# A helical minibinder against an acidic patch of a Rieske domain

Carboxylates are costly to bury: each one that loses its water needs a countercharge or a hydrogen bond in return. This site, on a Rieske domain-containing protein from Pseudomonadota, spread several of them across strands and loops, among a few small nonpolar side chains. All structures and outcomes here were computed by prediction, and none was measured.

Target sequence: MMKVGEMSELSAEKPLRVSLGSEKILIFLVNGAPVATAARCPHAHGPLHQGELCGTVLTCPWHGWSFDLVTGECEEDPDLLLQRYDVKVDGNDILVSQVPA

Starting binder, 81 residues: GPGGPLSPAERRRLERRLAWLERVVARNRARLREKRRQLKAAAGRDPALVAKLKRQYDRVRNKLEKVYMQRAAVRQRLRAQ

In silico complex, binder last:
């Protein structure tokens, strides 16, 4: 796992946009815990950092496709998953696995 | 075809689809409740936020209407067997 950010930077209002090696990822605060996702919507590559998070459901701003951040499940297509990454918190450090979840 | 008896594999696929639709329904009903709470908190204080929240609420409600129709069709297919 590698450090990608700090818990003190994280808010319920917007995700962190961070680097995981050469990739950009997002860290959301969901039910008090960090959740790491791909930065781009798997439907058409929309910018998920501009999406709306309500409860556990993130909605992409382009076509309104939605994903449950706890499971990665898409609400429009049962065969589409939002890529997530395993996350660990160590003190104030947010650590993310470079191997997809 | 769609009007004939379900094979075991077809039945299992429809049951998985129904379970997925039930999860989508549950999450979006919760989103409507949360949007209603947010609208009550913003009422009379922040008209731009109220307008934004109303648009978001309507999108979720419209999505739920479509999902309810899909769920009803799957339920009917499963019951007809």
């Amino acid at each position: 796992m590698m450090k990608v950010g700090e818990m003190s930077e994280l808010s319920a209002e917007k995700p962190l946009r961070v680097s995981l090696g050469s990739e950009k990822i997002l860290i959301f605060l969901v039910n008090g815990a960090p959740v790491a996702t791909a930065a781009r919507c798997p439907h058409a590559h929309g910018p998920l950092h501009q999406g709306e998070l309500c409860g556990t459901v993130l909605t992409c701003p382009w076509h309104g496709w939605s994903f449950d951040l706890v499971t990665g499940e898409c609400e429009e297509d049962p065969d589409l998953l939002l890529q997530r990454y395993d996350v660990k918190v160590d003190g104030n450090d947010i650590l993310v696995s470079q191997v997809p979840a | 075809g769609p009007g004939g008896p379900l094979s075991p594999a077809e039945r299992r696929r429809l049951e998985r689809r129904l379970a997925w639709l039930e999860r989508v329904v549950a999450r979006n009903r919760a989103r409507l409740r949360e949007k209603r709470r947010q609208l009550k908190a913003a009422a009379g204080r922040d008209p731009a936020l109220v307008a934004k929240l109303k648009r978001q609420y309507d999108r979720v409600r419209n999505k739920l209407e479509k999902v309810y129709m899909q769920r009803a069709a799957v339920r009917q297919r499963l019951r007809a067997q």

The binder met the target with two helices. Each mutant carried two binder substitutions and was compared with the baseline, the best design up to that point.

## Helix 1 along the loop and strand

Annotation for Trp20Phe + Arg59Met: predicted to be affinity-reducing. Binder Trp20 had rested against target Glu73 and Glu75 through Pro78, hydrogen-bonding to the Cys74 backbone. Phenylalanine, smaller and lacking the indole NH, kept only target Glu75 and Pro78. Binder Met59 grazed target Thr59 and Gly64, where arginine had made no steady contact, and binder Arg27 lost its salt bridge to target Glu73.

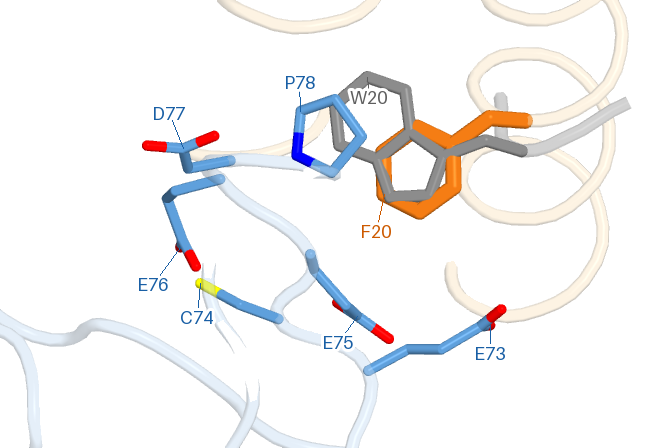
Trp20Phe beside target residues Glu73 to Pro78, with the old side chain gray, the new one orange and the target blue. Dashes in these pictures mark polar contacts in a single prediction; some don't hold up in repeat predictions, and the text doesn't count them.

Were the binder to take on Arg31Tyr + Lys35Phe, the predicted result would be a large loss of binding. Both original residues had formed salt bridges with target Glu52 and touched Cys54. The mutant could not be placed reliably, perhaps because two bulky, neutral rings left that carboxylate poorly paired.

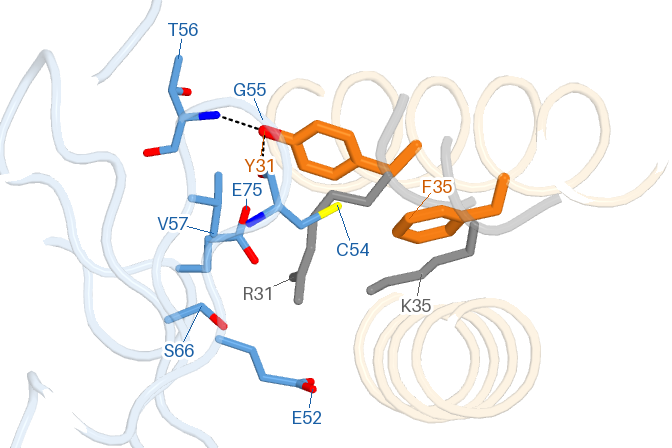
Arg31Tyr + Lys35Phe near target Glu52, Cys54, Val57 and Glu75.

In the Asn28Gly + Glu34Asp mutant, the binder's modelled hold on the target was about unchanged. Glycine gave up Asn28's hydrogen bond to target Glu75, and the shorter Asp34 only brushed target Cys54. Binder Arg31 took over from Lys63 in a salt bridge to target Glu75, which may have cushioned the change. The starting design remained the baseline.

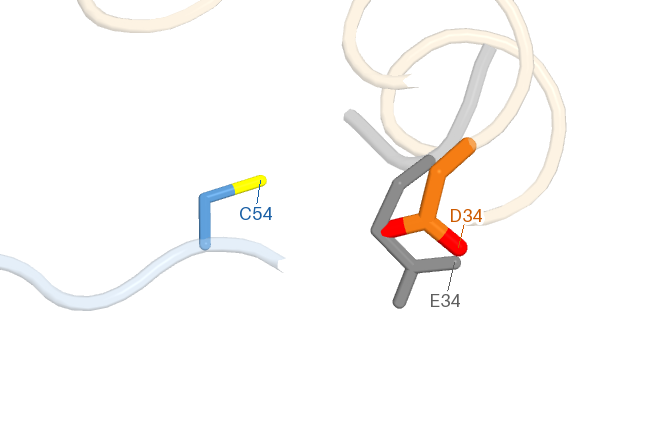
Glu34Asp next to target Cys54.

## The strand around target Glu52

Evaluated Lys35Leu + Ala51Arg. Predicted verdict: gain. Leucine kept the lysine's contact with target Cys54, a suitable nonpolar partner, but gave up the salt bridge to Glu52. Binder Arg59 now paired with that glutamate, while Arg27 gained a bridge to target Asp68 and Arg31 one to target Glu75. Binder position 51 made no steady contact before or after. Removing the lysine may have freed Glu52 for helix 2, though neither substitution was tested alone. This mutant became the baseline.

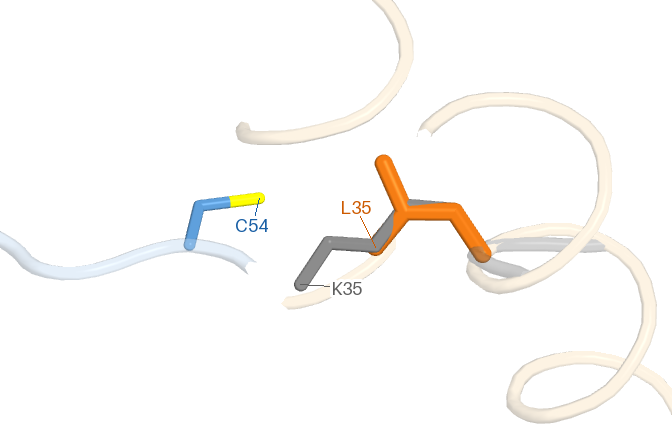
Lys35Leu at target Cys54, with the old binder overlaid on the new pose.

According to the structural model, Arg59Met + Val60Ile sharply decreased binding. Methionine could not replace Arg59's new salt bridge to target Glu52, and Val60 had made no steady contact. The mutant's placement was too uncertain to read new contacts from it.

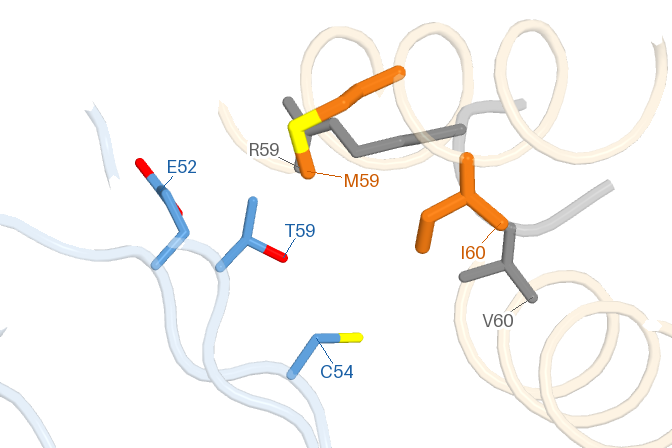
Arg59Met + Val60Ile near target Glu52, Cys54 and Thr59.

## The acidic loop and the two helices

Annotation for Trp20Phe + Tyr68Arg: predicted to be roughly affinity-neutral. Phe20 lost the hydrogen bond to the target backbone but still lay against Glu73, Cys74, Glu75 and Pro78. Binder position 68 stayed clear of the target. Either the smaller ring was adequate here or the added positive charge offset its cost. The baseline was kept.

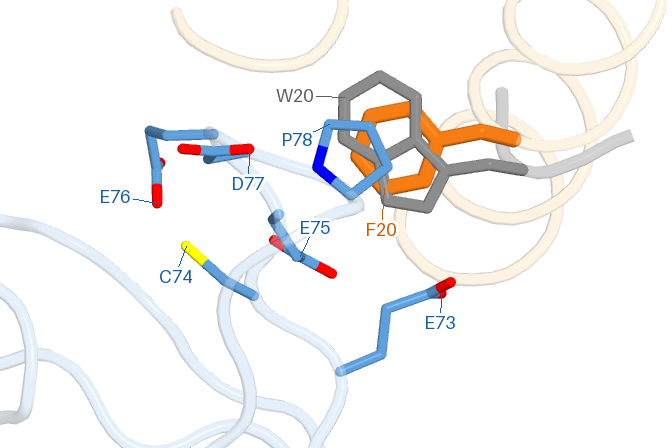
Trp20Phe against the target loop from Glu73 to Pro78.

Were the binder to take on Arg55Asn + Arg59His, a large loss of binding would be expected. In the baseline, both arginines formed salt bridges with target Glu52. Asn55 made no steady contact, His59 only skimmed target Gly64, and binder Arg27 lost its bridge to target Asp68. The shorter, largely neutral replacements probably lacked both the reach and the charge for Glu52.

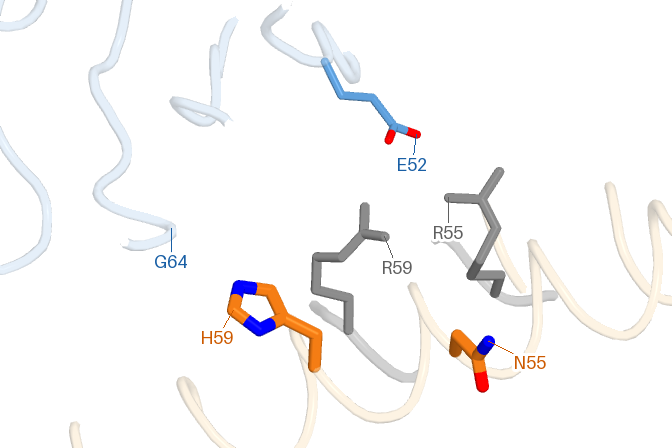
Arg55Asn + Arg59His with target Glu52 and Gly64.

In the Arg59Gly + Lys63Leu mutant, the predicted hold on the target was far weaker, and no dependable binding geometry emerged. Besides Arg59's bridge to target Glu52, the pair removed Lys63's bridges to target Glu75 and Glu76 and its hydrogen bond to Ser66. Glycine may also have loosened helix 2.

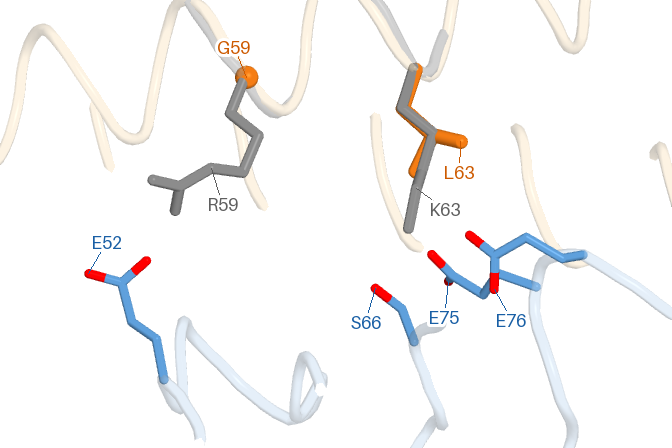
Arg59Gly + Lys63Leu overlaid on the baseline pose, near target Glu52, Ser66, Glu75 and Glu76.

Evaluated Trp20Lys + Arg27Pro. Predicted verdict: heavy loss. The model found no convincing way to seat this binder. Lysine removed the ring that covered the target loop, and proline removed an arginine that had touched target Val57 and bridged Asp68, Glu73 and Glu75. Lacking a backbone NH, proline probably disrupted helix 1 as well.

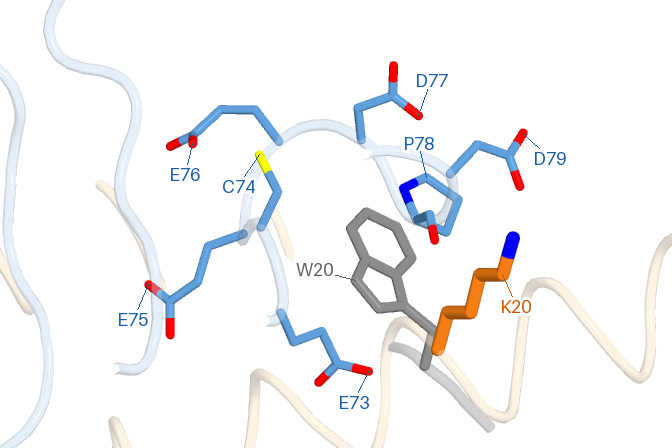
Trp20Lys overlaid on the baseline pose, beside target Glu73 to Asp79.

## Helix 2 and its surroundings

According to the structural model, Lys66Leu + Tyr68Arg increased binding. Neither binder position touched the target steadily before or after, and the only contact gained was binder Gln56 settling against target Glu52. The contacts did little to explain the result; an indirect effect on helix 2 was one possibility. Both substitutions were carried into the new baseline.

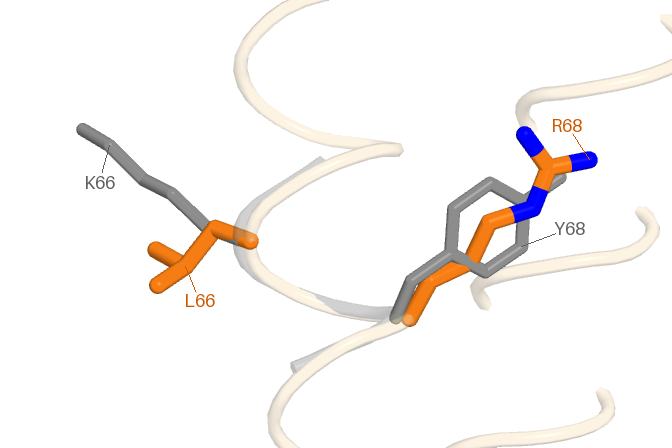
Lys66Leu + Tyr68Arg, with no target residue near enough to draw.

Annotation for Trp20Phe + Arg59Met, now on this baseline: predicted to be affinity-reducing. Phe20 kept most of the loop contacts but not the hydrogen bond to target Cys74. Met59 made no steady contact where arginine had bridged to target Glu52. Either missing polar bond could have contributed.

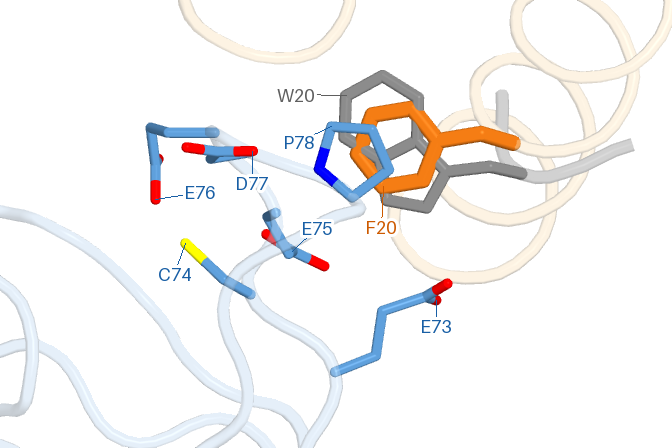
Trp20Phe alongside target Glu73 to Pro78.

Were the binder to take on Arg59Met + Arg75Gln, the expected result would be a loss of binding. Met59 made only glancing contact with target Glu52 in place of a salt bridge. Binder position 75 was off the interface in both forms, so the broken bridge was the likelier cause, although both substitutions removed positive charge.

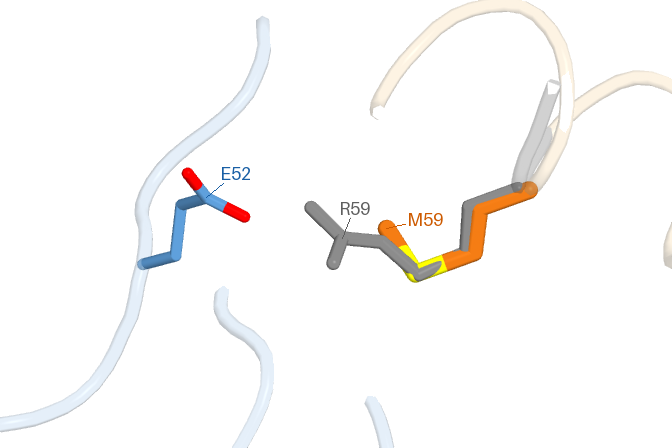
Arg59Met next to target Glu52.

In the Trp20Phe + Val60Ile mutant, the computed hold on the target was weaker. Phe20 still covered much of the loop but could not donate a hydrogen bond to target Cys74. Ile60 just reached target Cys54, where valine had made no steady contact. Since Phe20 had once been tolerated, the bulkier isoleucine may have shared the cost.

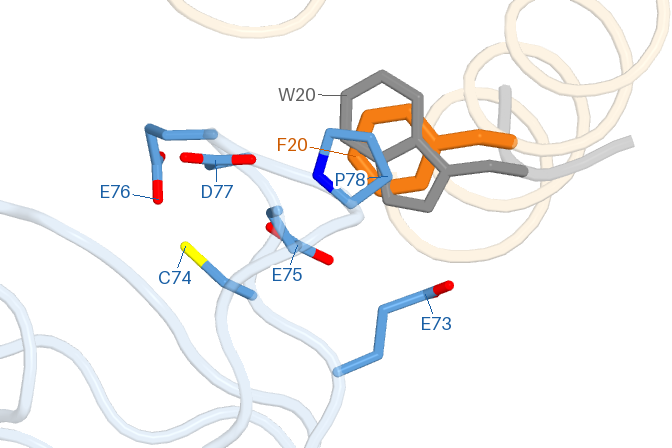
Trp20Phe facing target Glu73 to Pro78.

## Target Glu52 and Cys54 between the helices

Evaluated Leu35Lys + Arg59Met. Predicted verdict: large loss. Lys35 traded leucine's contact with target Cys54 for a salt bridge to Glu52, while Met59 left that glutamate for target Gly64. The whole binder shifted: Trp20 lost its hydrogen bond to target Cys74, and Arg23 its bridge to target Glu73. Pairing Glu52 from position 35 apparently did not make up for Arg59.

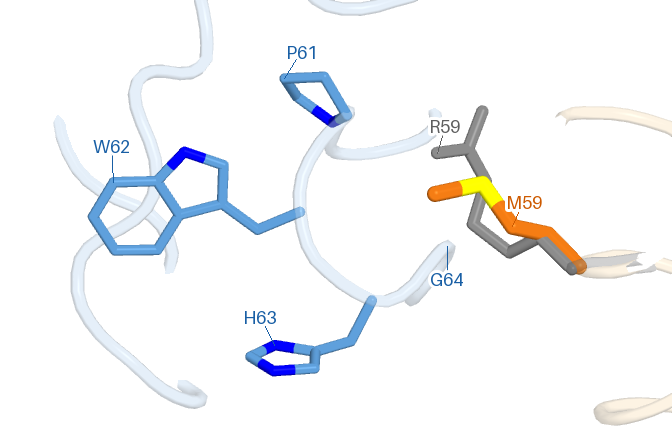
Arg59Met near target Pro61, Trp62, His63 and Gly64, with the old binder overlaid on the new pose.

According to the structural model, Tyr57Met + Arg59Met greatly decreased binding. Met59 lost the bridge to target Glu52 and only grazed target Thr59. Binder position 57 had no steady target contact either way, so the contacts did not explain why this loss exceeded some others involving Met59.

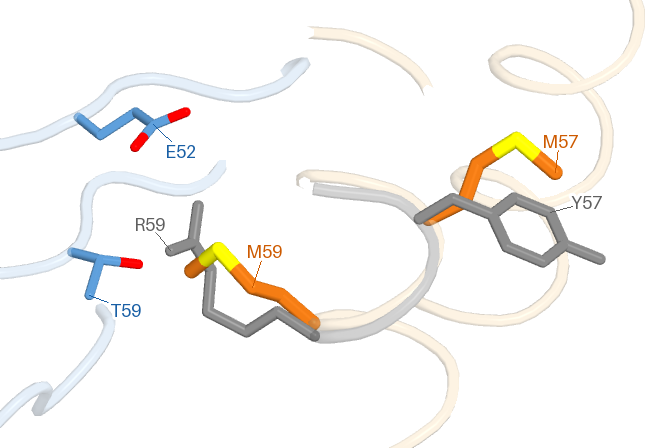
Tyr57Met + Arg59Met with target Glu52 and Thr59.

Annotation for Trp20Phe + Leu35Lys: predicted to be affinity-reducing. Phe20 lost the backbone hydrogen bond and its contacts with target Glu76 and Asp77. Lys35 kept touching target Cys54 and bridged to Glu52, but binder Arg55 and Gln56 lost their bonds to that glutamate, and Arg31 its bridge to target Glu75. This suggested that the lysine competed with helix 2 for one carboxylate.

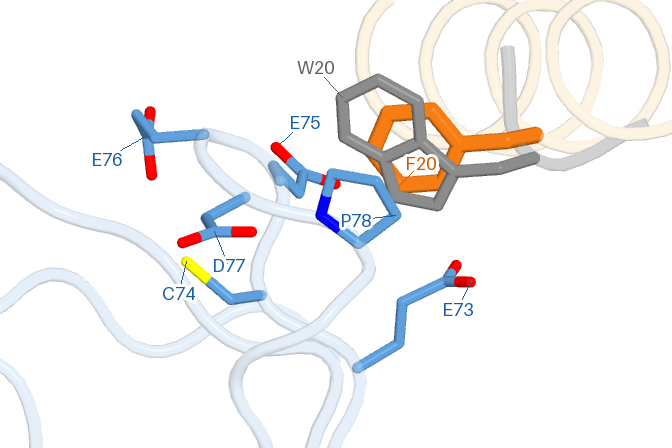
Trp20Phe over the target's Glu73 to Pro78 loop.

Were this baseline to take on Arg59Met + Val60Ile, the predicted result would be a severe loss of binding. As on the previous baseline, the arginine that paired with target Glu52 was gone and the complex could not be modelled with confidence. Leu66 and Arg68 on the binder did not rescue the pair.

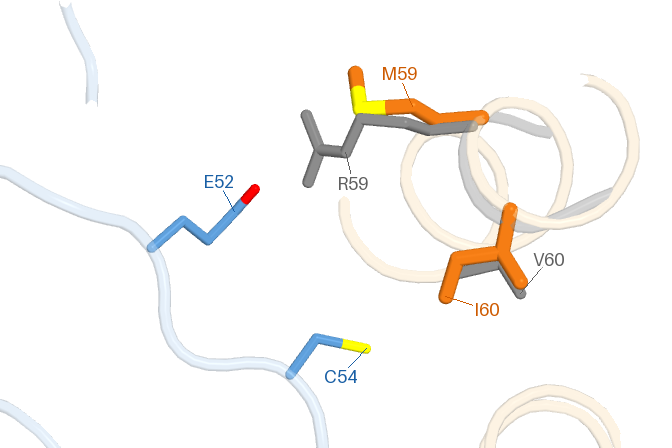
Arg59Met + Val60Ile overlaid on the baseline pose, near target Glu52 and Cys54.

## The helix 1 face over target Glu75

In the Val24Thr + Arg55His mutant, the modelled hold on the target was much weaker. Threonine, similar in shape to valine, still rested on target Glu75, whereas His55 made no steady contact in place of the bridge to target Glu52. Binder Trp20 also lost touch with target Glu73, and Arg31 with target Cys54. The missing bridge was the plainest suspect, though the new hydroxyl may have contributed.

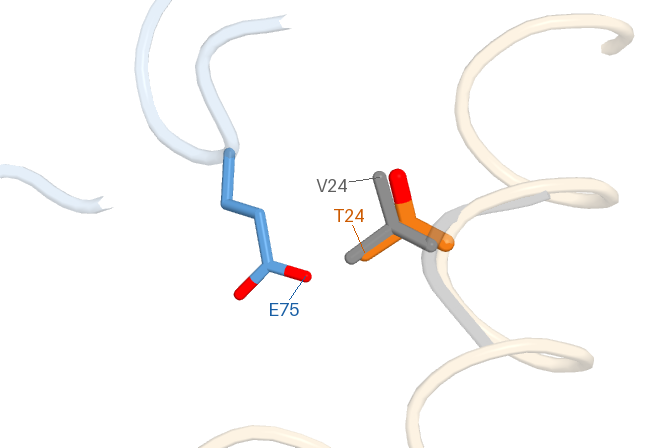
Val24Thr against target Glu75.

Evaluated Arg27Gln + Arg59Met. Predicted verdict: large loss. Both replacements were neutral, so Arg27's bridges to target Asp68, Glu73 and Glu75 were forfeited along with Arg59's to target Glu52. The binder's position became uncertain, plausibly because both ends of the site lost a countercharge.

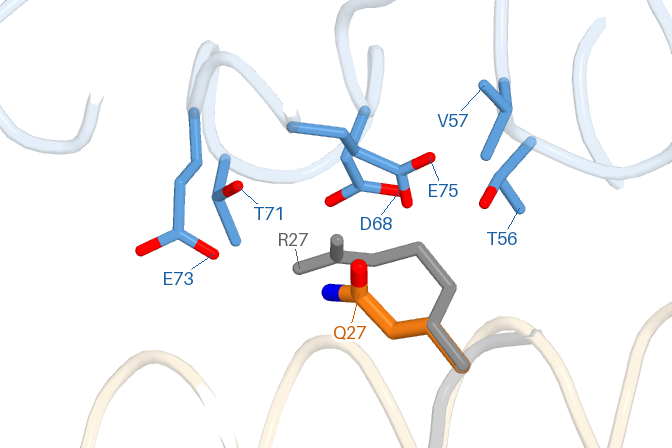
Arg27Gln overlaid on the baseline pose, near target Val57, Asp68, Glu73 and Glu75.

## What the target wants from a binder

The best design carried Lys35Leu + Ala51Arg + Lys66Leu + Tyr68Arg. It had a confidently modelled interface and was predicted to bind better than the starting design.

Final binder: GPGGPLSPAERRRLERRLAWLERVVARNRARLRELRRQLKAAAGRDPALVRKLKRQYDRVRNKLELVRMQRAAVRQRLRAQ

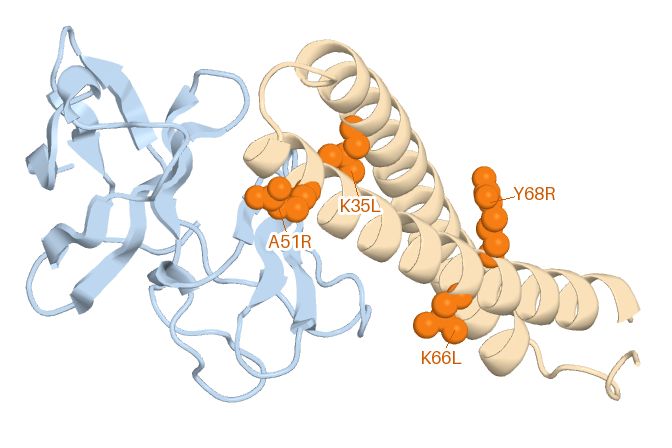
The final complex, with the target pale blue, the binder pale orange and the side chains that differ from the start as orange spheres.

The predictions favored long, positively charged side chains facing the target's carboxylates. On helix 2, binder Arg55 and Arg59 paired with target Glu52, supported by Gln56, while Lys63 served target Glu75 and Glu76. On helix 1, Arg27 spanned target Asp68, Glu73 and Glu75, flanked by Arg23 and Arg31.

Between these charges, the predictions favored a nonpolar leucine at binder position 35 against target Cys54, and tryptophan at position 20 to cover the loop and bond to its backbone. Phenylalanine there was tolerated in only one pairing, and the side chains of binder Asn28 and Glu34 appeared less critical.

Because substitutions came in pairs, individual contributions remained inferences. With that limit, the predictions argued against neutral replacements at binder positions 27, 55 and 59, a competing lysine at 35, aromatic rings at both 31 and 35, and proline within helix 1.